The target is a thioesterase domain-containing protein from a Sporosarcina species.

Target sequence: MGDVCVKTVVSDKVKNINNTLHGGAIVSLMDVAISSTLRSIHPEPVTTVSLTTNFINPAEFGKTVYASASIVDSKSRIRYVNSRVLDEDGKVIADGMGVFSLLKTNNKT

Starting nanobody, numbered sequentially along the chain: QVQLQESGGGLVQAGGSLRLSCAASGNISSDDDMGWYRQAPGKEREFVAAIYSGDIEAYADSVKGRFTISRDNAKNTVYLQMNSLKPEDTAVYYCASRDAQYWGQGTQVTVSS

Here is the predicted structure of the unmutated complex.
Amino acid sequence: MGDVCVKTVVSDKVKNINNTLHGGAIVSLMDVAISSTLRSIHPEPVTTVSLTTNFINPAEFGKTVYASASIVDSKSRIRYVNSRVLDEDGKVIADGMGVFSLLKTNNKT
Amino acid sequence: QVQLQESGGGLVQAGGSLRLSCAASGNISSDDDMGWYRQAPGKEREFVAAIYSGDIEAYADSVKGRFTISRDNAKNTVYLQMNSLKPEDTAVYYCASRDAQYWGQGTQVTVSS
Repeated sequence: MGDVCVKTVVSDKVKNINNTLHGGAIVSLMDVAISSTLRSIHPEPVTTVSLTTNFINPAEFGKTVYASASIVDSKSRIRYVNSRVLDEDGKVIADGMGVFSLLKTNNKT
Repeated sequence: QVQLQESGGGLVQAGGSLRLSCAASGNISSDDDMGWYRQAPGKEREFVAAIYSGDIEAYADSVKGRFTISRDNAKNTVYLQMNSLKPEDTAVYYCASRDAQYWGQGTQVTVSS
């Protein structure tokens, strides 16, 4: 299965000065959601090639936010993915798309 | 470089609970991800849960709402609280760290019906 649920709470560590979820933290959440989804179906490590994010609504302090990802298409080692971040009420906090690469495991550690 | 040691596995009745621990040592920091995979007999290893920098938690859909991952950074230890256990949760549970580069030896969880 490739279904993974990713979440975090808007805490002091990840908020901005306006008491909402920091934009960098939103990008990190989406990156984890995409990476975890890919790792759930592929044994190889993954690396981010690009991730484009639209910040749509703020996520307020103390709220839990959830990220998910879906694979749009695959070509060779490349995965084209969408991701979305929602709060606990279903409000869309962010959406985006990324290009990720499956890395070779030729250095068997 | 990084050593992972699981504990807390065992035999439990369906509907019961277990708490797994994984202590990490070596060249590891609080920014490293830590998590859990499992492998049932005759099946491929599957992702269960992980915790990342910023306390981002990831769960396979099959366990969300029943399992909770947490960590104690002072001890470099991650915990998996497993509630409402089902026979299909029976597996060897492996701790993994740093994007699944490091693995523990595994701990057996058996859920009887």

All structures and outcomes here come from a prediction model, and no binding was measured.

## Mutant 1: positions 56 and 57

Is I56→Y + E57→H likely to strengthen binding?

Prediction: No, it probably weakens it greatly. In the binder's CDR2, I56 rests against target helix residues S28, L29 and V32, while E57 pairs backbone to backbone with target K7. The mutant cannot be placed reliably. Tyrosine may be too bulky for the helix surface, but either replacement could be responsible. The starting design remains the template, the best design so far.

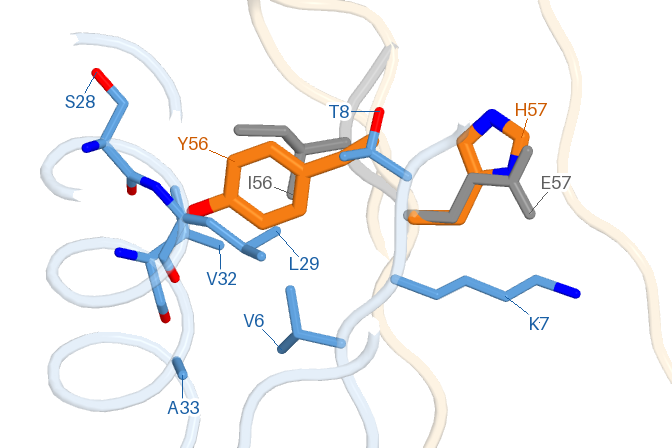
I56→Y + E57→H laid onto the starting pose near target K7, S28, L29 and V32, with old side chains gray, new ones orange and target residues blue. These views use one predicted model apiece and draw its polar contacts as dashes; the text goes by what most predictions agree on, which may be fewer bonds.

## Mutant 2: position 54

Is G54→L tolerated without loss of affinity?

Prediction: Yes, and affinity even improves. The CDR2 glycine offers only a backbone hydrogen bond to target T8. Leucine keeps that bond and reaches target V14 and A25, probably burying nonpolar surface that glycine leaves uncovered. L54 joins the template.

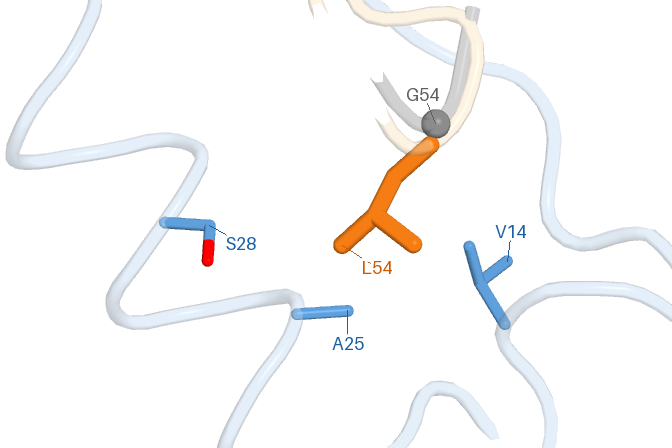
G54→L beside target V14, A25 and S28.

## Mutant 3: positions 58 and 59

What's the likely effect of A58→Y + Y59→M?

Prediction: Likely a large loss in binding. In the template's CDR2, A58 grazes target V4, C5, V6 and S36, while Y59 pairs with the backbone of target C5 and leans on K7. The model finds no convincing arrangement for the mutant. Crowding at 58 and loss of the ring at 59 are both plausible causes, and neither replacement is kept.

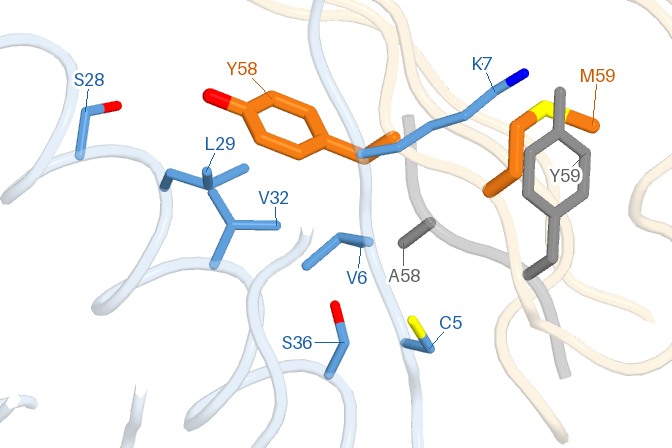
A58→Y + Y59→M near target C5, V6, K7 and S36.

## Mutant 4: position 59

Does Y59→F do anything to binding at all?

Prediction: Yes, it strengthens it. Phenylalanine preserves both the backbone pairing with target C5 and the contact with target K7, whose long hydrocarbon stem suits an aromatic ring. The hydroxyl appears dispensable, though the unchanged contacts don't explain the gain. F59 is carried forward.

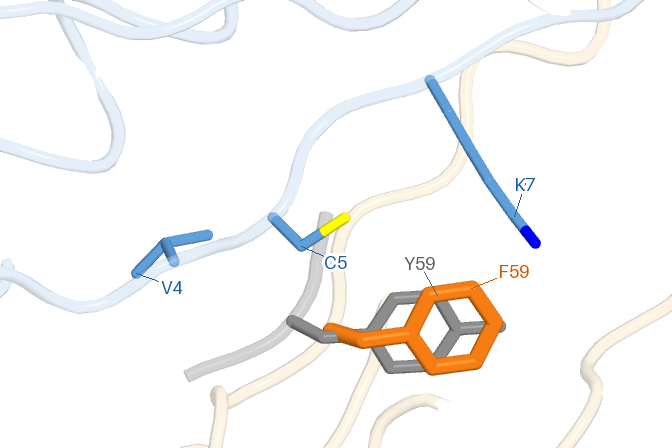
Y59→F beside target V4, C5 and K7.

## Mutant 5: position 99

Is the D99→L mutant worse at binding than the template?

Prediction: Yes, worse. In CDR3, D99 forms a salt bridge with target R39. Leucine only brushes target R39, P45 and V46, which seems a poor trade for a pair of opposite charges. The template keeps D99.

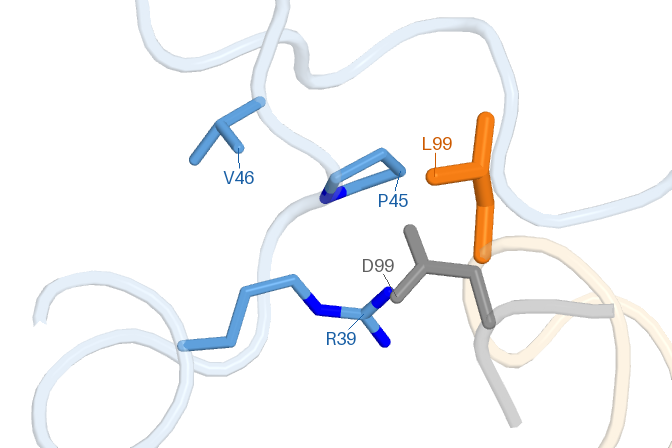
D99→L near target R39, P45 and V46.

## Mutant 6: position 54

Is L54→G likely to strengthen binding?

Prediction: No, it probably weakens it sharply. The backbone hydrogen bond to target T8 survives, but the contacts with target V14 and A25 vanish. This reversal supports the idea that nonpolar packing is what makes leucine useful here, and L54 stays.

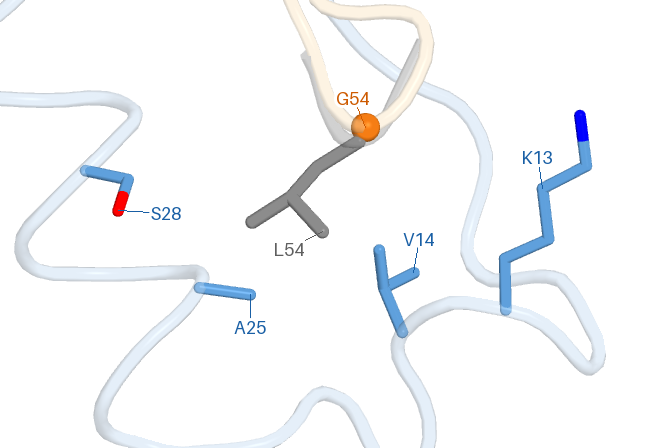
L54→G near target K13, V14, A25 and S28.

## Mutant 7: positions 54 and 58

Is L54→M + A58→V tolerated without loss of affinity?

Prediction: Yes, and affinity improves too. Methionine retains leucine's contacts with target T8, V14 and A25. Valine turns alanine's glancing touch into real packing against target V4 and V6, and its branched shape generally suits an extended backbone. That is the more visible change, but the gain can only be credited to the pair. Both replacements enter the template.

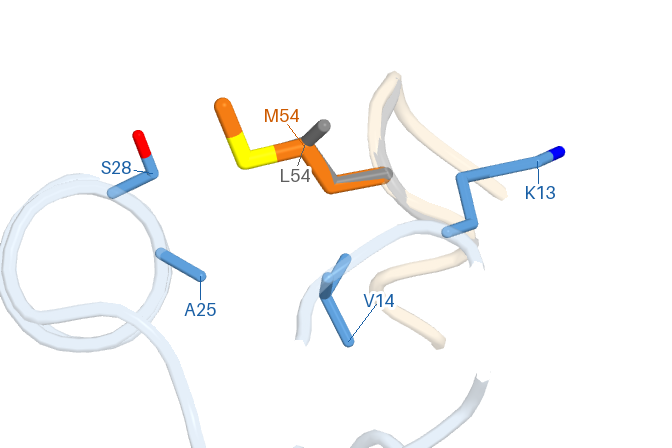
The L54→M replacement beside target K13, V14, A25 and S28.

## Mutant 8: position 58

What's the likely effect of V58→I?

Prediction: Likely a loss in binding. Isoleucine still meets target V4 and V6, and it also reaches V32. The added contact doesn't account for a loss, although the extra carbon may strain a space that valine already fills. V58 is retained.

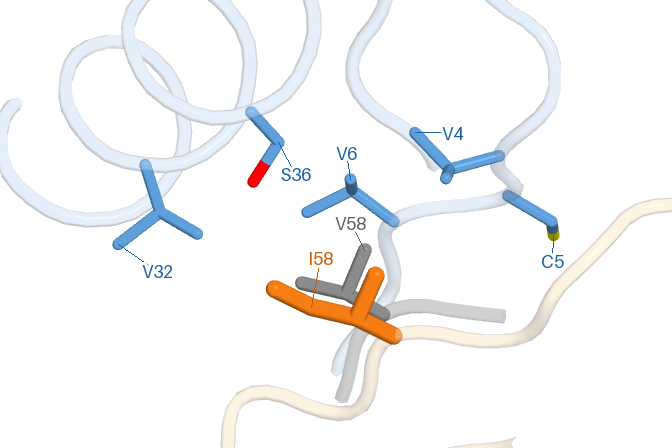
V58→I among target V4, V6, V32 and S36.

## Mutant 9: position 56

Does I56→N do anything to binding at all?

Prediction: Yes, it weakens it severely. Asparagine stays against target L29 and V32 and swaps isoleucine's packing with target S28 for a hydrogen bond. That bond probably cannot repay the cost of stripping water from an amide beside nonpolar side chains. The template keeps I56.

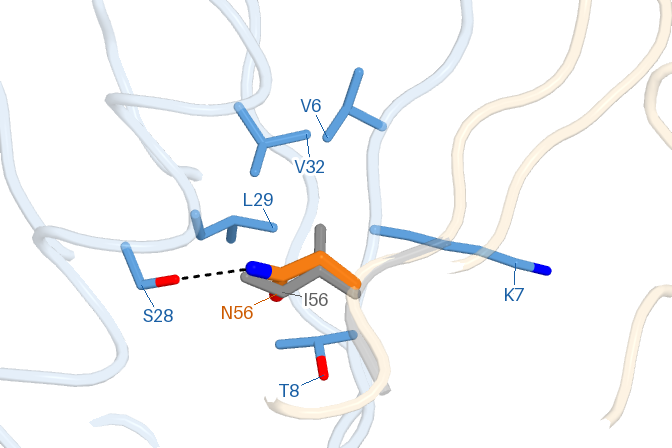
I56→N against target S28, L29 and V32.

## Mutant 10: position 59

Is the F59→R mutant a weaker binder than the template?

Prediction: Yes, weaker. The backbone pairing with target C5 holds, but the ring that lay against target K7 gives way to a positive charge, which likely repels the lysine. In the binder's framework, K64 loses touch with target C5 while D61 picks up target V4. F59 stays.

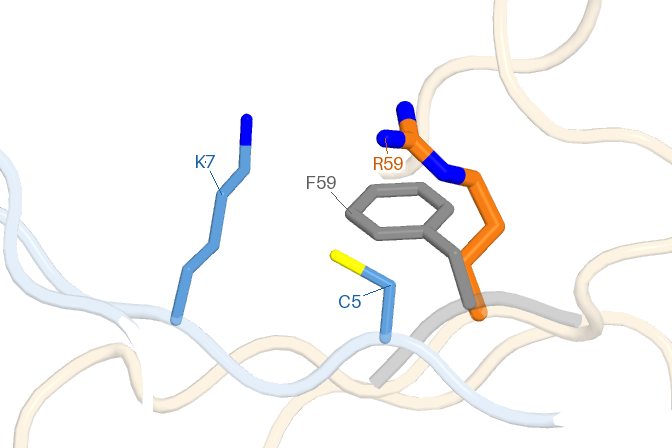
F59→R beside target C5 and K7.

## Mutant 11: positions 54 and 58

Is M54→N + V58→Y likely to strengthen binding?

Prediction: No, it probably weakens it a great deal. The template's M54 covers target V14 and A25, and its V58 sits against target V4 and V6. With a polar group at the first site and a large ring at the second, no dependable complex emerges. Tyrosine at 58 also features in mutant 3, but neither mutant isolates it. The template is unchanged.

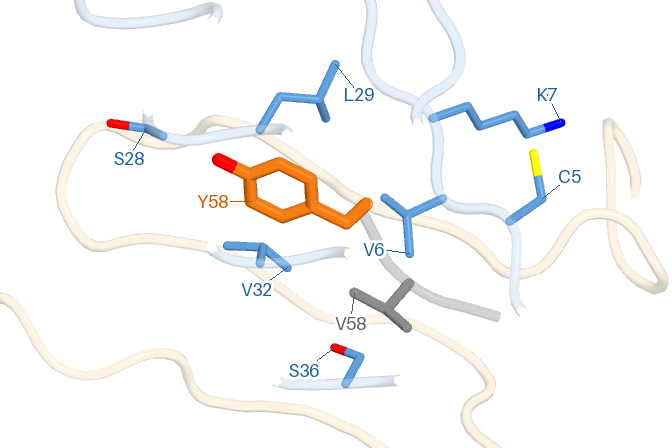
The V58→Y replacement near target C5, V6, V32 and S36.

## Mutant 12: positions 56 and 59

Is I56→R + F59→I tolerated without loss of affinity?

Prediction: No, much affinity is lost. The model cannot settle on a placement, so the new contacts are unknown. Arginine would bring a long, charged side chain to target L29 and V32, while isoleucine at 59 would remove the ring beside target K7. Either could hurt, and both are dropped.

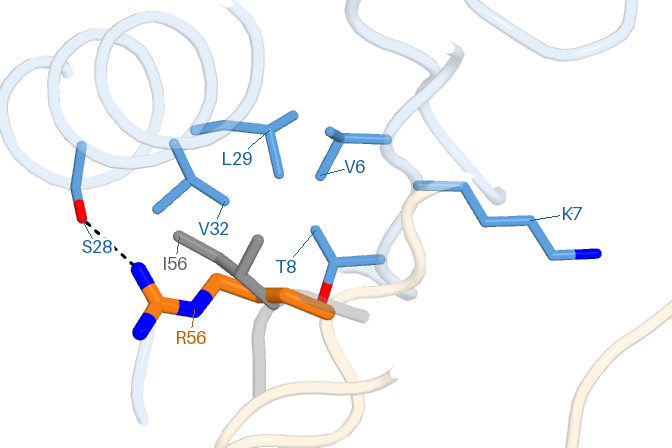
The I56→R replacement near target S28, L29 and V32.

## Mutant 13: positions 52 and 56

What's the likely effect of Y52→F + I56→L?

Prediction: Likely a large loss in binding. The template's Y52 and I56, both in CDR2, meet at target V32. Removing a hydroxyl and moving a branch point look like mild changes, yet the mutant has no trustworthy placement. The fit against this helix may depend on exact shape, though the two effects cannot be separated. Neither replacement is kept.

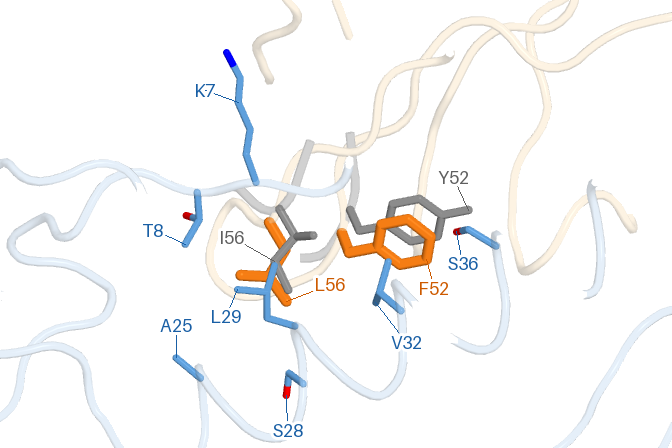
Y52→F + I56→L near target S28, L29, V32 and S36.

## Mutant 14: positions 52 and 58

Does Y52→I + V58→E do anything to binding at all?

Prediction: Yes, it weakens it greatly. I52 still contacts target V32, but E58 gives up valine's hold on target V4 and V6, instead lying against V32 and hydrogen bonding to S36. Binder R98 also ends up near the like-charged target R39. Lost packing, an acid in greasy surroundings and repulsion may all contribute, and the template stands.

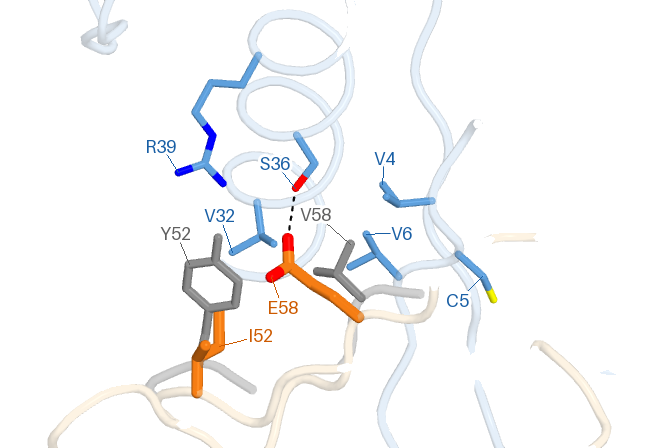
Y52→I + V58→E among target V4, V6, V32, S36 and R39.

## Mutant 15: position 52

Is the Y52→D mutant worse at binding than the template?

Prediction: Yes, worse. The short, charged aspartate hardly reaches target V32. Elsewhere, binder F47 loses target V4, binder M54 loses its hydrogen bond to target T8, and binder D61 moves away from the like-charged target D3. These scattered changes suggest that tyrosine helps seat the whole nanobody. Y52 stays.

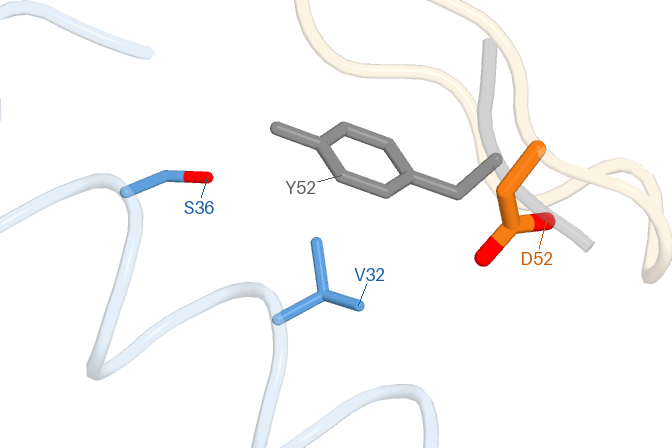
Y52→D near target V32 and S36.

## Mutant 16: position 52

Is Y52→T likely to strengthen binding?

Prediction: No, it probably weakens it. Threonine also makes only faint contact with target V32. Binder F47 again loses target V4, and binder M54 loses both its bond to target T8 and its contact with V14. Since a neutral residue does much the same as aspartate, lost bulk is a likelier shared cause than charge. The template keeps Y52.

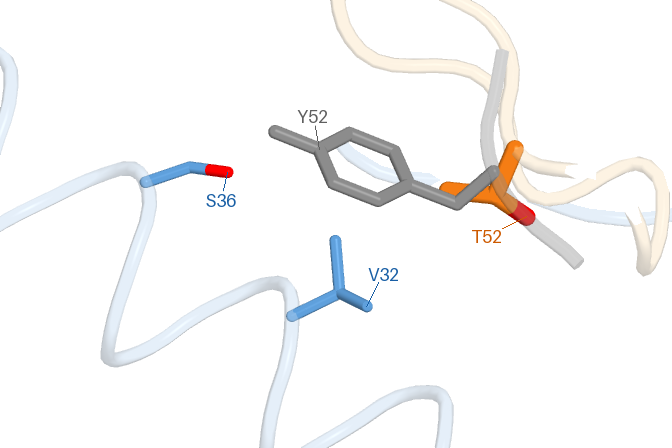
Y52→T near target V32 and S36.

## What the target wants

The best design overall is mutant 7, which differs from the start by G54→M + A58→V + Y59→F. It has a confidently modelled interface and is predicted to bind far better than the starting nanobody.

Final sequence: QVQLQESGGGLVQAGGSLRLSCAASGNISSDDDMGWYRQAPGKEREFVAAIYSMDIEVFADSVKGRFTISRDNAKNTVYLQMNSLKPEDTAVYYCASRDAQYWGQGTQVTVSS

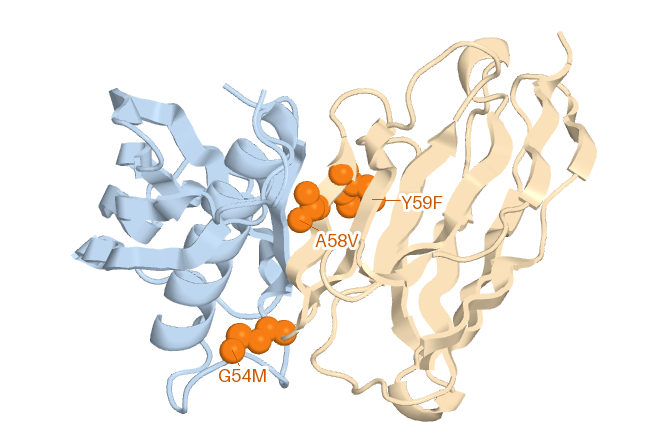
The whole final complex, with the target pale blue, the binder pale orange and the side chains that differ from the start as orange spheres.

The predictions favor a binder that lays its backbone along the edge of a target strand. Binder E57, F59 and D61 pair with target K7, C5 and D3, and binder M54 and D55 hydrogen bond to target T8. Framework residues F47 and K64 add contacts with target V4 and C5.

Around that backbone, the model prefers well-fitted hydrophobic side chains in CDR2: methionine or leucine at 54 for target V14 and A25, isoleucine at 56 for L29 and V32, and valine at 58 for V4 and V6. It favors aromatic rings at 52 and 59, with tyrosine against target V32 and phenylalanine against K7. Acidic residues suit the flanks, where binder D99 forms a salt bridge with target R39 and binder D55, never varied here, forms one with target K13.

The predictions argue against small residues at 52, glycine at 54, a polar residue at 56, going larger than valine at 58, a positive charge at 59 and losing the acid at 99. An extra contact or hydrogen bond is no guarantee of better predicted binding when the side chain's size or polarity is a poor match for its site.